The binder covers a largely hydrophobic face of a TfoX/Sxy family protein from Flavobacterium frigidarium, where strands and loops present methionine and aromatic side chains, with a basic patch to one side. The binder is a nanobody, numbered sequentially along its chain rather than by an antibody scheme.

Target sequence: MPYNELLSIRITTILLENNCSFKEKKMFGGITFMINDKMCIGAMQDVIMLRVLPEFYDALLEENDVRPMDFIGRITAGFVYIDAEGFKAERQLKRWVAHGLDFA

Starting nanobody: QVQLVESGGGLVQAGGSLRLSCAASGYISNILMTGWFRQAPGKEREGVAAMITVDGSTLYADSVKGRFTISRDKGKNTVYLQMDSLKPEDTATYYCAALVDVSGRRFERQWGQGTQVTVSS

Folding the sequences together gives this model.
């Protein structure tokens, strides 16, 4: 399954700029960035899979480009998709990466 | 795409224990999470526990914290639910479910057929 190489390079660049230690793992038709041995950010084909702190979850879901990754209700609160319109600009992507870093 | 087969249900007295198993087959590399749901008669299906495949982290409903433990056998693609200190209110059909990547753009839930757990007083 293909993953978005350009998106993964963009995320890697931001993580390096933040002096973040991370590991990449190819999973689920995408690539995930493991920080502190936890999945934090995933680059899928045209979406980002993101873990966010529970206190920001509800507010982030009000944003146009953010959708819940609903599995078993509130137990899985903190997992969201970010649609491609939400990370076209680098400042947008940096914001999402910052949320993932705060989770880690 | 993914098949999930539950086993381990049965009848047990209050205070007892059971271990449920969920064996996954098919495109299992596409599973992000595996979890357990339950549905008691006359109630809505509710999430019980989940495990994130890539890092093994676990999530629990408040009603089962401290009593239920989700675990896995990574080599056999099997997820377990150890249920201790069972109460009559835990009586339900228990379903395994997986959140599966089907398109590279979104995840979908896929369900097992369910296994009955009955806790008598």
């Amino acid at each position: 399954m293909p993953y978005n190489e350009l998106l993964s390079i963009r995320i890697t660049t931001i993580l390096l700029e933040n002096n973040c230690s991370f590991k990449e793992k190819k999973m689920f038709g995408g690539i995930t960035f493991m920080i502190n041995d936890k999945m934090c950010i995933g680059a899928m084909q045209d979406v980002i899979m993101l873990r966010v702190l529970p206190e920001f979850y509800d507010a982030l879901l009000e944003e146009n480009d953010v959708r819940p990754m609903d599995f078993i209700g509130r137990i899985t609160a903190g997992f969201v998709y970010i649609d491609a319109e939400g990370f076209k600009a680098e400042r947008q992507l940096k914001r999402w990466v910052a949320h993932g870093l705060d989770f880690a | 795409q993914v098949q999930l087969v539950e086993s381990g249900g049965g009848l047990v007295q209050a205070g007892g224990s059971l271990r449920l198993s969920c064996a996954a087959s098919g495109y299992i590399s596409n599973i992000l999470m595996t979890g357990w749901f339950r549905q008691a008669p006359g109630k809505e299906r509710e999430g019980v526990a989940a495990m994130i495949t890539v890092d093994g982290s676990t999530l629990y409903a408040d009603s089962v914290k401290g009593r239920f433990t989700i675990s896995r056998d990574k080599g056999k693609n099997t997820v377990y639910l150890q249920m201790d200190s069972l109460k009559p209110e835990d009586t339900a059909t228990y379903y395994c479910a997986a959140l599966v990547d089907v398109s590279g753009r979104r995840f979908e839930r896929q369900w097992g057929q369910g296994t009955q757990v009955t806790v008598s007083s």

All structures and effects described here are computed, resting on scores of predicted interfaces rather than on measurements. Each trial makes substitutions in the parent sequence, the best nanobody up to that point.

## Trial 1: positions 34 and 54

Methionine goes in place of Thr34, which grazes target Phe71, and tyrosine in place of Val54, a CDR2 residue lying against target Lys25, Met27, Met34 and Met39. Predicted binding is improved, and both substitutions are carried forward. Tyr54 keeps these partners except Met27, while binder Leu32 trades target Met49 for Phe79. The broad ring may cover this patch better, though its effect cannot be separated from that of the new methionine.

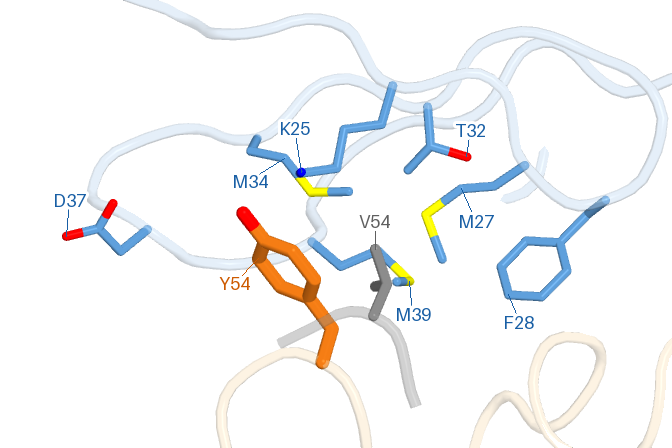
Tyrosine (orange) in place of Val54 (gray), with target residues in blue, including Lys25, Met27, Met34 and Met39. The close-ups each come from a single predicted structure, whose polar contacts are dashed; the discussion ignores those that don't recur across predictions.

## Trial 2: position 57

Aspartate is put in place of Ser57, which only brushes target Arg51. Predicted affinity rises, and the variant becomes the parent sequence. Asp57 forms salt bridges with target Lys38 and Arg51, and binder Leu32 regains target Met49. Matching the basic patch with a negative charge probably explains the gain.

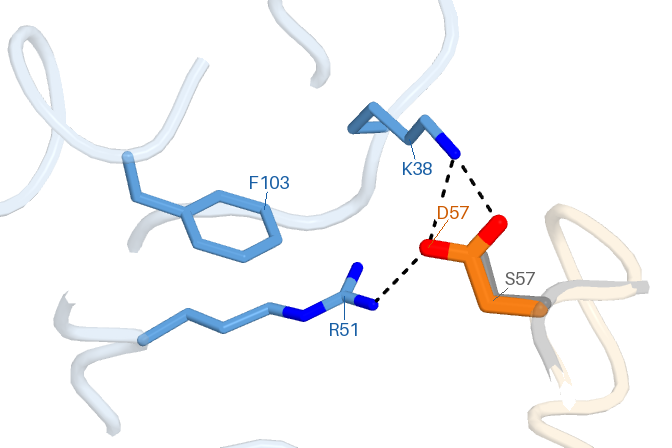
Aspartate in place of Ser57, with target Lys38, Arg51 and Phe103.

## Trial 3: position 104

In CDR3, threonine stands in place of Gly104, whose backbone hydrogen-bonds to that of target Gln45. The variant is predicted to bind much more weakly. Thr104 meets target Gly29 and still hydrogen-bonds to Gln45, but the backbone pairing is gone, as is the packing of binder Arg105 against Gln45. The loop may need a conformation that glycine adopts most easily.

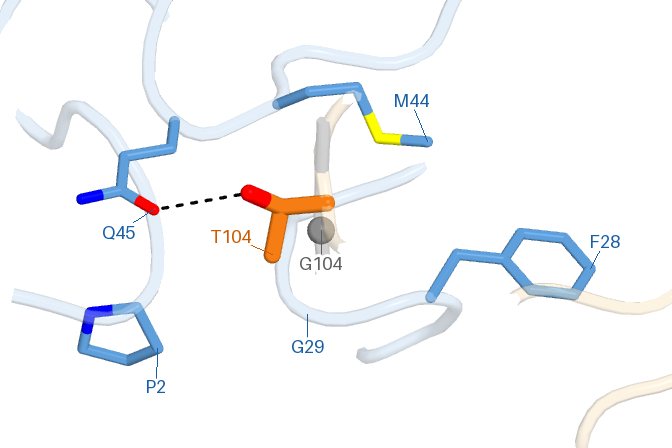
Threonine in place of Gly104, with target Phe28, Gly29 and Gln45.

## Trial 4: positions 31 and 99

This trial puts threonine in place of Ile31, at the fringe of target Phe28, and phenylalanine in place of Leu99, which rests on target Met69 and Phe71. Predicted binding is essentially unchanged, and the parent sequence stays. Phe99 keeps both contacts and adds target Asp70, suggesting room for a larger hydrophobic group with no evident benefit.

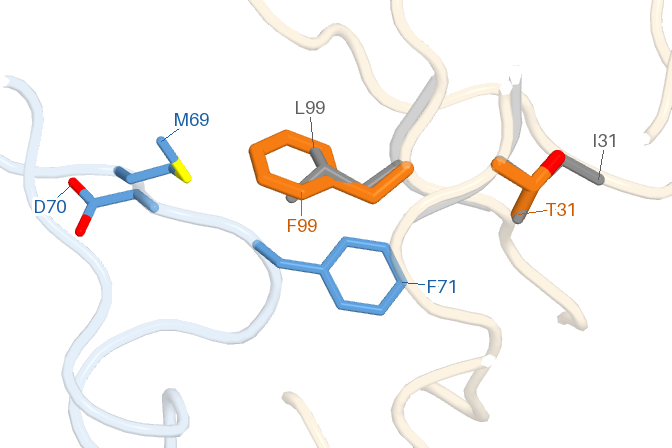
Phenylalanine in place of Leu99 and threonine in place of Ile31, with target Met69, Asp70 and Phe71.

## Trial 5: position 32

Proline is tried in place of Leu32, a CDR1 residue nestled among target Phe28, Met39, Met49 and Phe79. The design scores far below the parent sequence. Pro32 makes no lasting target contact, and new contacts by its neighbours do not compensate. Proline probably cannot reach into the hydrophobic cluster and may also distort the loop.

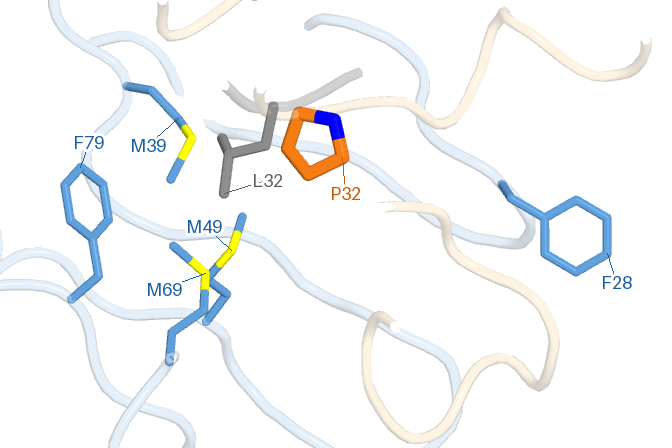
Proline in place of Leu32, with target Phe28, Met39, Met49 and Phe79.

## Trial 6: positions 30 and 52

Glycine comes in place of Asn30, which skims target Phe28, and valine in place of Ile52, which contacts target Ala77 and Phe79. The variant is predicted to bind more tightly, and both substitutions join the parent sequence. Gly30 remains peripheral and Val52 keeps only Phe79, so the contacts do not explain the gain.

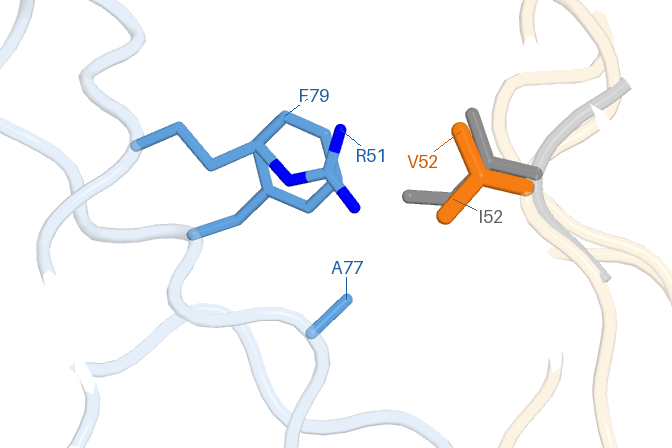
Valine in place of Ile52, with target Arg51, Ala77 and Phe79.

## Trial 7: positions 32 and 105

Lysine is introduced in place of Leu32, in the hydrophobic cluster, with glycine in place of Arg105, which lies along target Gln45 and forms a salt bridge with Asp46. Predicted affinity falls sharply. The nanobody has no reliably modelled placement, so new contacts cannot be assigned. Burying a charge and removing a salt bridge could each contribute.

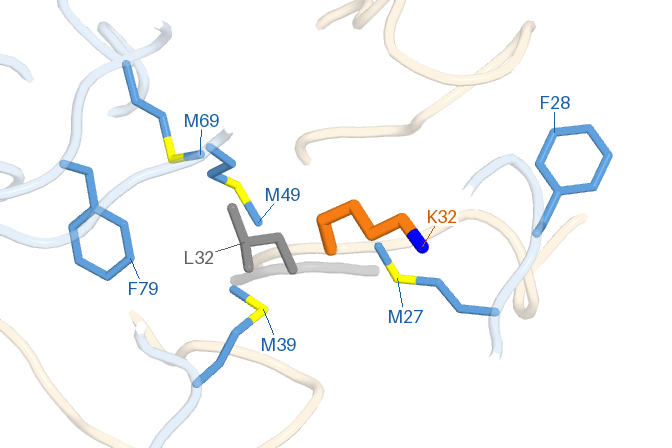
Lysine in place of Leu32, with target Phe28, Met39, Met49 and Phe79.

## Trial 8: positions 97 and 104

The substitutions are leucine in place of Ala97, which touches target Phe71, and tryptophan in place of Gly104, the backbone partner of target Gln45. The result is far inferior by the score. Leu97 retains Phe71, while Trp104 reaches target Pro2, Phe28 and Gly29 but loses the backbone hydrogen bond. That loss echoes Thr104 and is a plausible cause, although Leu97 may share responsibility.

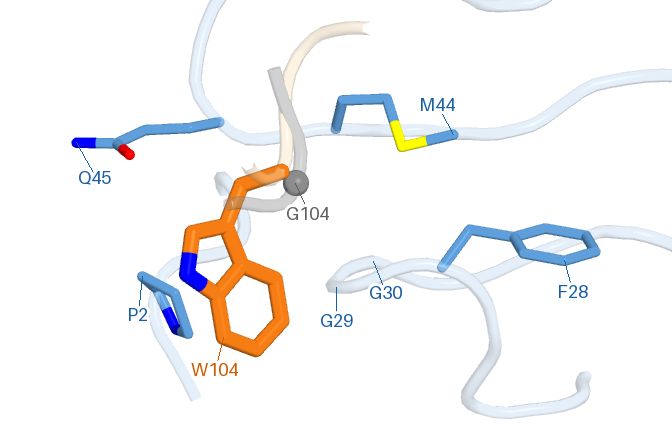
Tryptophan in place of Gly104, with target Pro2, Phe28, Gly29 and Gln45.

## Trial 9: position 105

Proline goes in place of Arg105, the partner of target Gln45 and Asp46. Predicted binding is greatly reduced. Pro105 contacts target Met44, Gln45 and Val47, and its backbone hydrogen-bonds to Tyr81, but the salt bridge disappears along with the bond from binder Gly104 to Gln45. Both charge and loop shape seem to matter here.

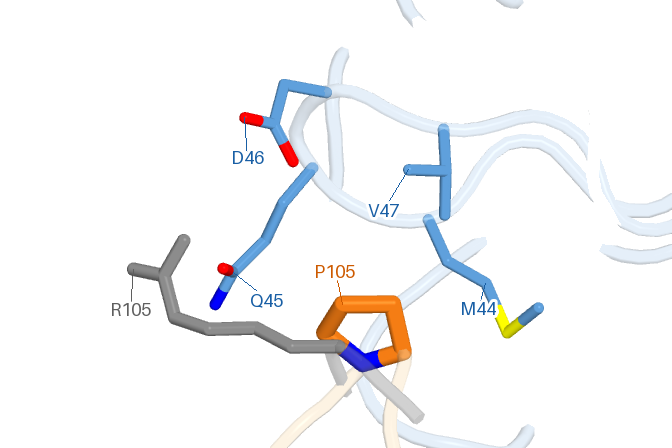
Proline in place of Arg105, with target Met44, Gln45, Asp46 and Val47.

## Trial 10: positions 54 and 103

Threonine appears in place of Tyr54, which covers target Lys25, Met34 and Met39, and alanine in place of Ser103, in marginal contact with target Gln45. This pair scores below the parent sequence. Thr54 keeps Met39 but exchanges the others for target Met27 and Phe28, while Ala103 stays marginal. A small polar side chain may cover the patch less well, though neither substitution is tested alone.

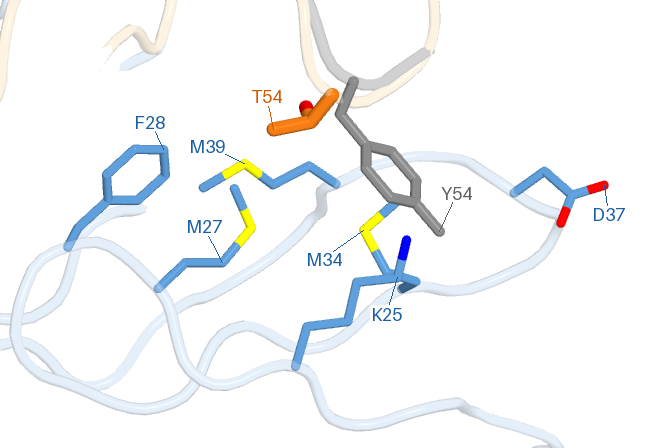
Threonine in place of Tyr54, with target Lys25, Met27, Phe28, Met34 and Met39.

## Trial 11: positions 31 and 107

Methionine is put in place of Ile31, near target Phe28, and tyrosine in place of Phe107, which sits among target Phe28, Met44, Met49, Met69 and Tyr81. Predicted affinity falls steeply. Met31 has no stable contact. Tyr107 hydrogen-bonds to the backbone of target Pro68, but gives up Phe28, Met44, Met49 and its own backbone bond to Tyr81. The hydroxyl probably suits this nonpolar pocket poorly, although Met31 may also contribute.

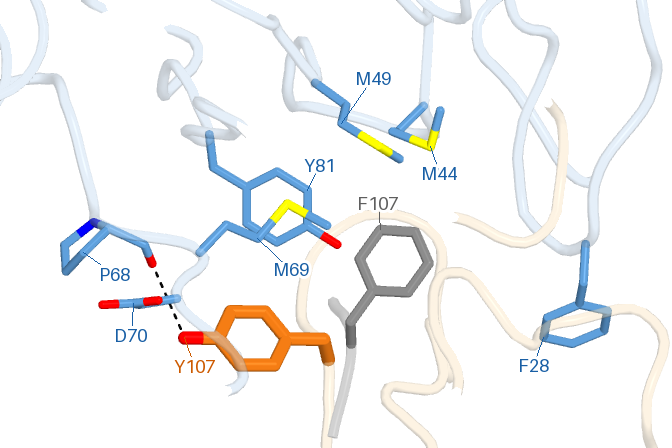
Tyrosine in place of Phe107, with target Phe28, Met44, Met49, Pro68, Met69 and Tyr81.

## Trial 12: positions 55 and 103

Proline in place of Asp55 accompanies threonine in place of Ser103, beside target Gln45. Asp55 touches target Lys38, hydrogen-bonds to the Met39 backbone and pairs with Arg51. The variant is predicted to bind more weakly. Pro55 retains only Lys38, binder Asp57 loses its salt bridge to that lysine, and Thr103 stays peripheral. A thinner polar network at the basic patch is a likely contributor.

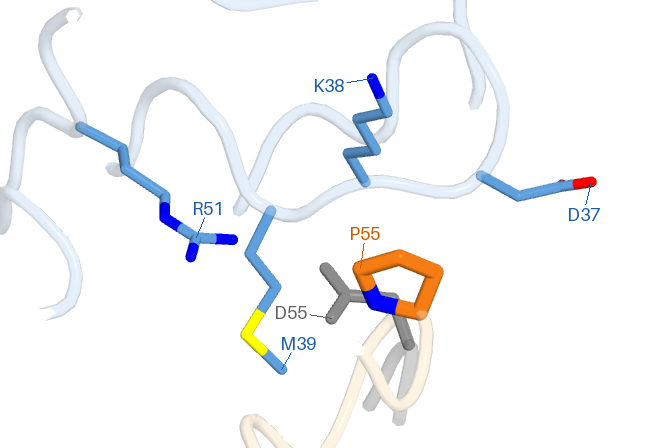
Proline in place of Asp55, with target Lys38, Met39 and Arg51.

## Trial 13: positions 98 and 109

Serine stands in place of Ala98, which grazes target Phe71, and glycine in place of Arg109, which lies against Phe71 and hydrogen-bonds to its backbone. By the score, the design is markedly inferior. Ser98 remains marginal, Gly109 makes no persistent contact, and binder Leu32 loses target Phe28 and Phe79. The arginine may help seat the nanobody, though a structural effect of Ser98 is also possible.

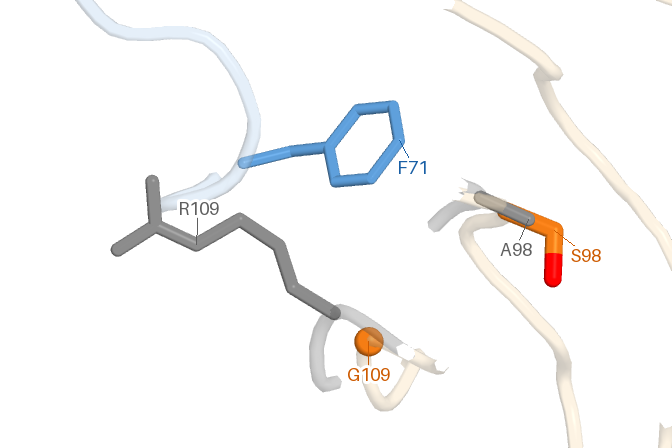
Glycine in place of Arg109 and serine in place of Ala98, with target Phe71.

## Trial 14: positions 29 and 103

Here glutamate comes in place of Ser29 and glycine in place of Ser103; the serines lightly touch target Phe28 and Gln45, respectively. Predicted binding is reduced. The new residues make the same faint contacts, which leaves the decline unexplained.

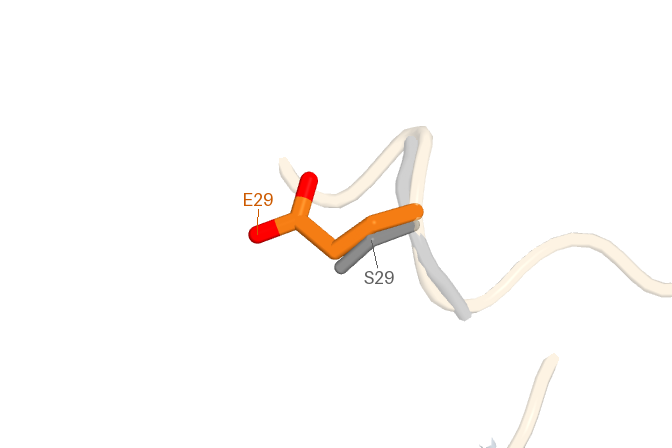
Glutamate in place of Ser29, with no target residue near enough to be drawn.

## Trial 15: positions 54 and 101

Valine returns in place of Tyr54, over target Lys25, Met34 and Met39, with alanine in place of Asp101, which contacts target Phe28. The variant scores far below the parent sequence. Val54 swaps Lys25 for target Met27, and Ala101 still meets Phe28. The direction fits a preference for tyrosine at 54, but these modest contact changes hardly explain the size of the drop. Asp101 may also help shape CDR3.

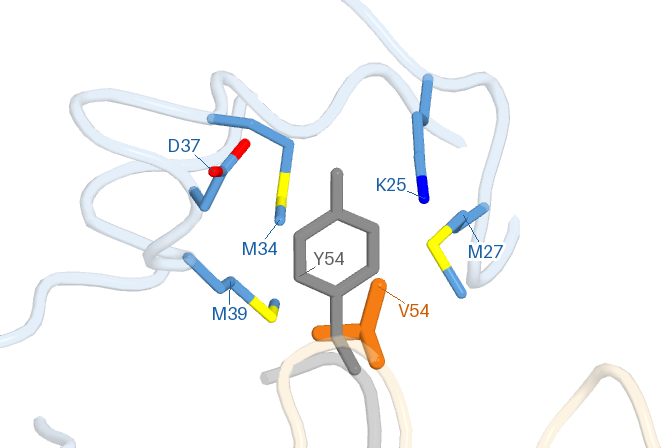
Valine in place of Tyr54, with target Lys25, Met27, Met34 and Met39.

## Trial 16: positions 31 and 35

Aspartate goes in place of Ile31 and asparagine in place of Gly35, residues that just reach target Phe28 and Phe71, respectively. Predicted binding is strongly reduced. Neither new residue holds a target contact, and the nanobody shifts: its Leu32 leaves target Phe28, and its Met33 leaves Phe71 and Ala77. Added charge at 31 or bulk at 35 may displace CDR1.

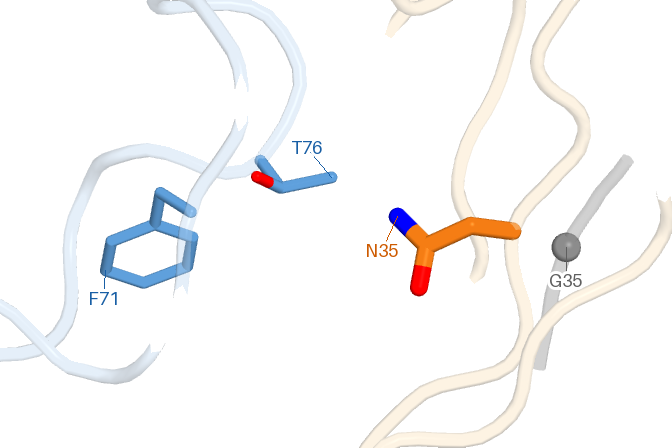
Asparagine in place of Gly35, with target Phe71 and Thr76.

## Trial 17: positions 52 and 103

Tyrosine is tried in place of Val52, which rests on target Phe79, with glutamine in place of Ser103, near target Gln45. Predicted affinity falls. Tyr52 adds target Arg51 and Gln103 stays marginal, but binder Leu32, Met33 and Tyr54 lose target Met39, Ala77 and Met34, respectively. The ring may crowd its neighbours. However, every variant lacking Ser103 scores lower, so that serine could matter more than its contacts suggest.

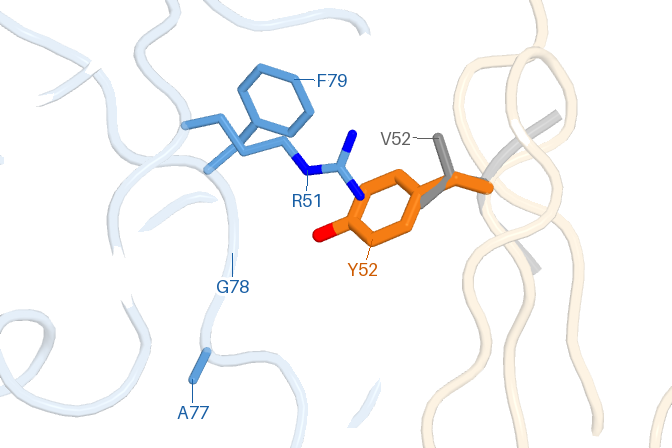
Tyrosine in place of Val52, with target Arg51, Ala77 and Phe79.

## The resulting design

The best design is that of trial 6, which scores far above the starting nanobody and has a confidently predicted interface. It carries Gly30, Met34, Val52, Tyr54 and Asp57.

Final nanobody: QVQLVESGGGLVQAGGSLRLSCAASGYISGILMMGWFRQAPGKEREGVAAMVTYDGDTLYADSVKGRFTISRDKGKNTVYLQMDSLKPEDTATYYCAALVDVSGRRFERQWGQGTQVTVSS

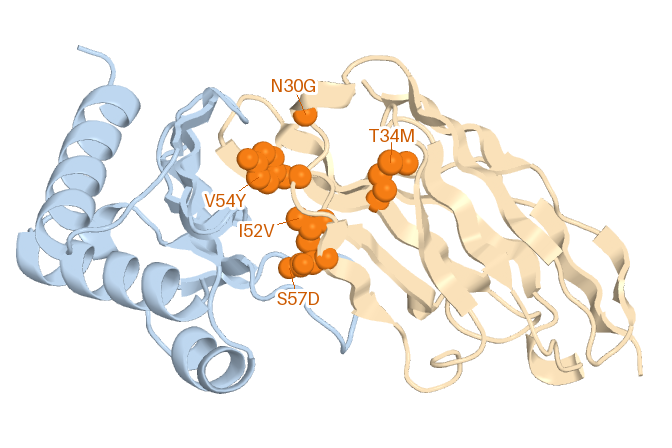
The whole final complex, with the target pale blue, the binder pale orange and the side chains that differ from the start as orange spheres.

## What the predictions favor

The predictions favor a nonpolar centre, with binder Leu32 and Phe107 set among the target's methionines and aromatic rings. Binder Met33, Phe37, Ala50, Ala97 and Leu99 surround target Phe71, whose backbone is held by binder Arg109. In CDR2, aspartates at 55 and 57 complement target Lys38 and Arg51. A compact side chain at 52 and tyrosine at 54 also appear preferred, though only on the evidence of paired substitutions. In CDR3, Gly104 allows backbone pairing with target Gln45, and Arg105 supplies a positive charge for target Asp46.

The clearest things to avoid are proline at binder positions 32 or 105 and a bulkier residue at 104. Paired trials also argue against charge at 32, a hydroxyl at 107, bulk at 35 and removal of Asp101, Ser103 or Arg109. In these models, new contacts do not make up for losing the hydrophobic centre or the polar bonds around it.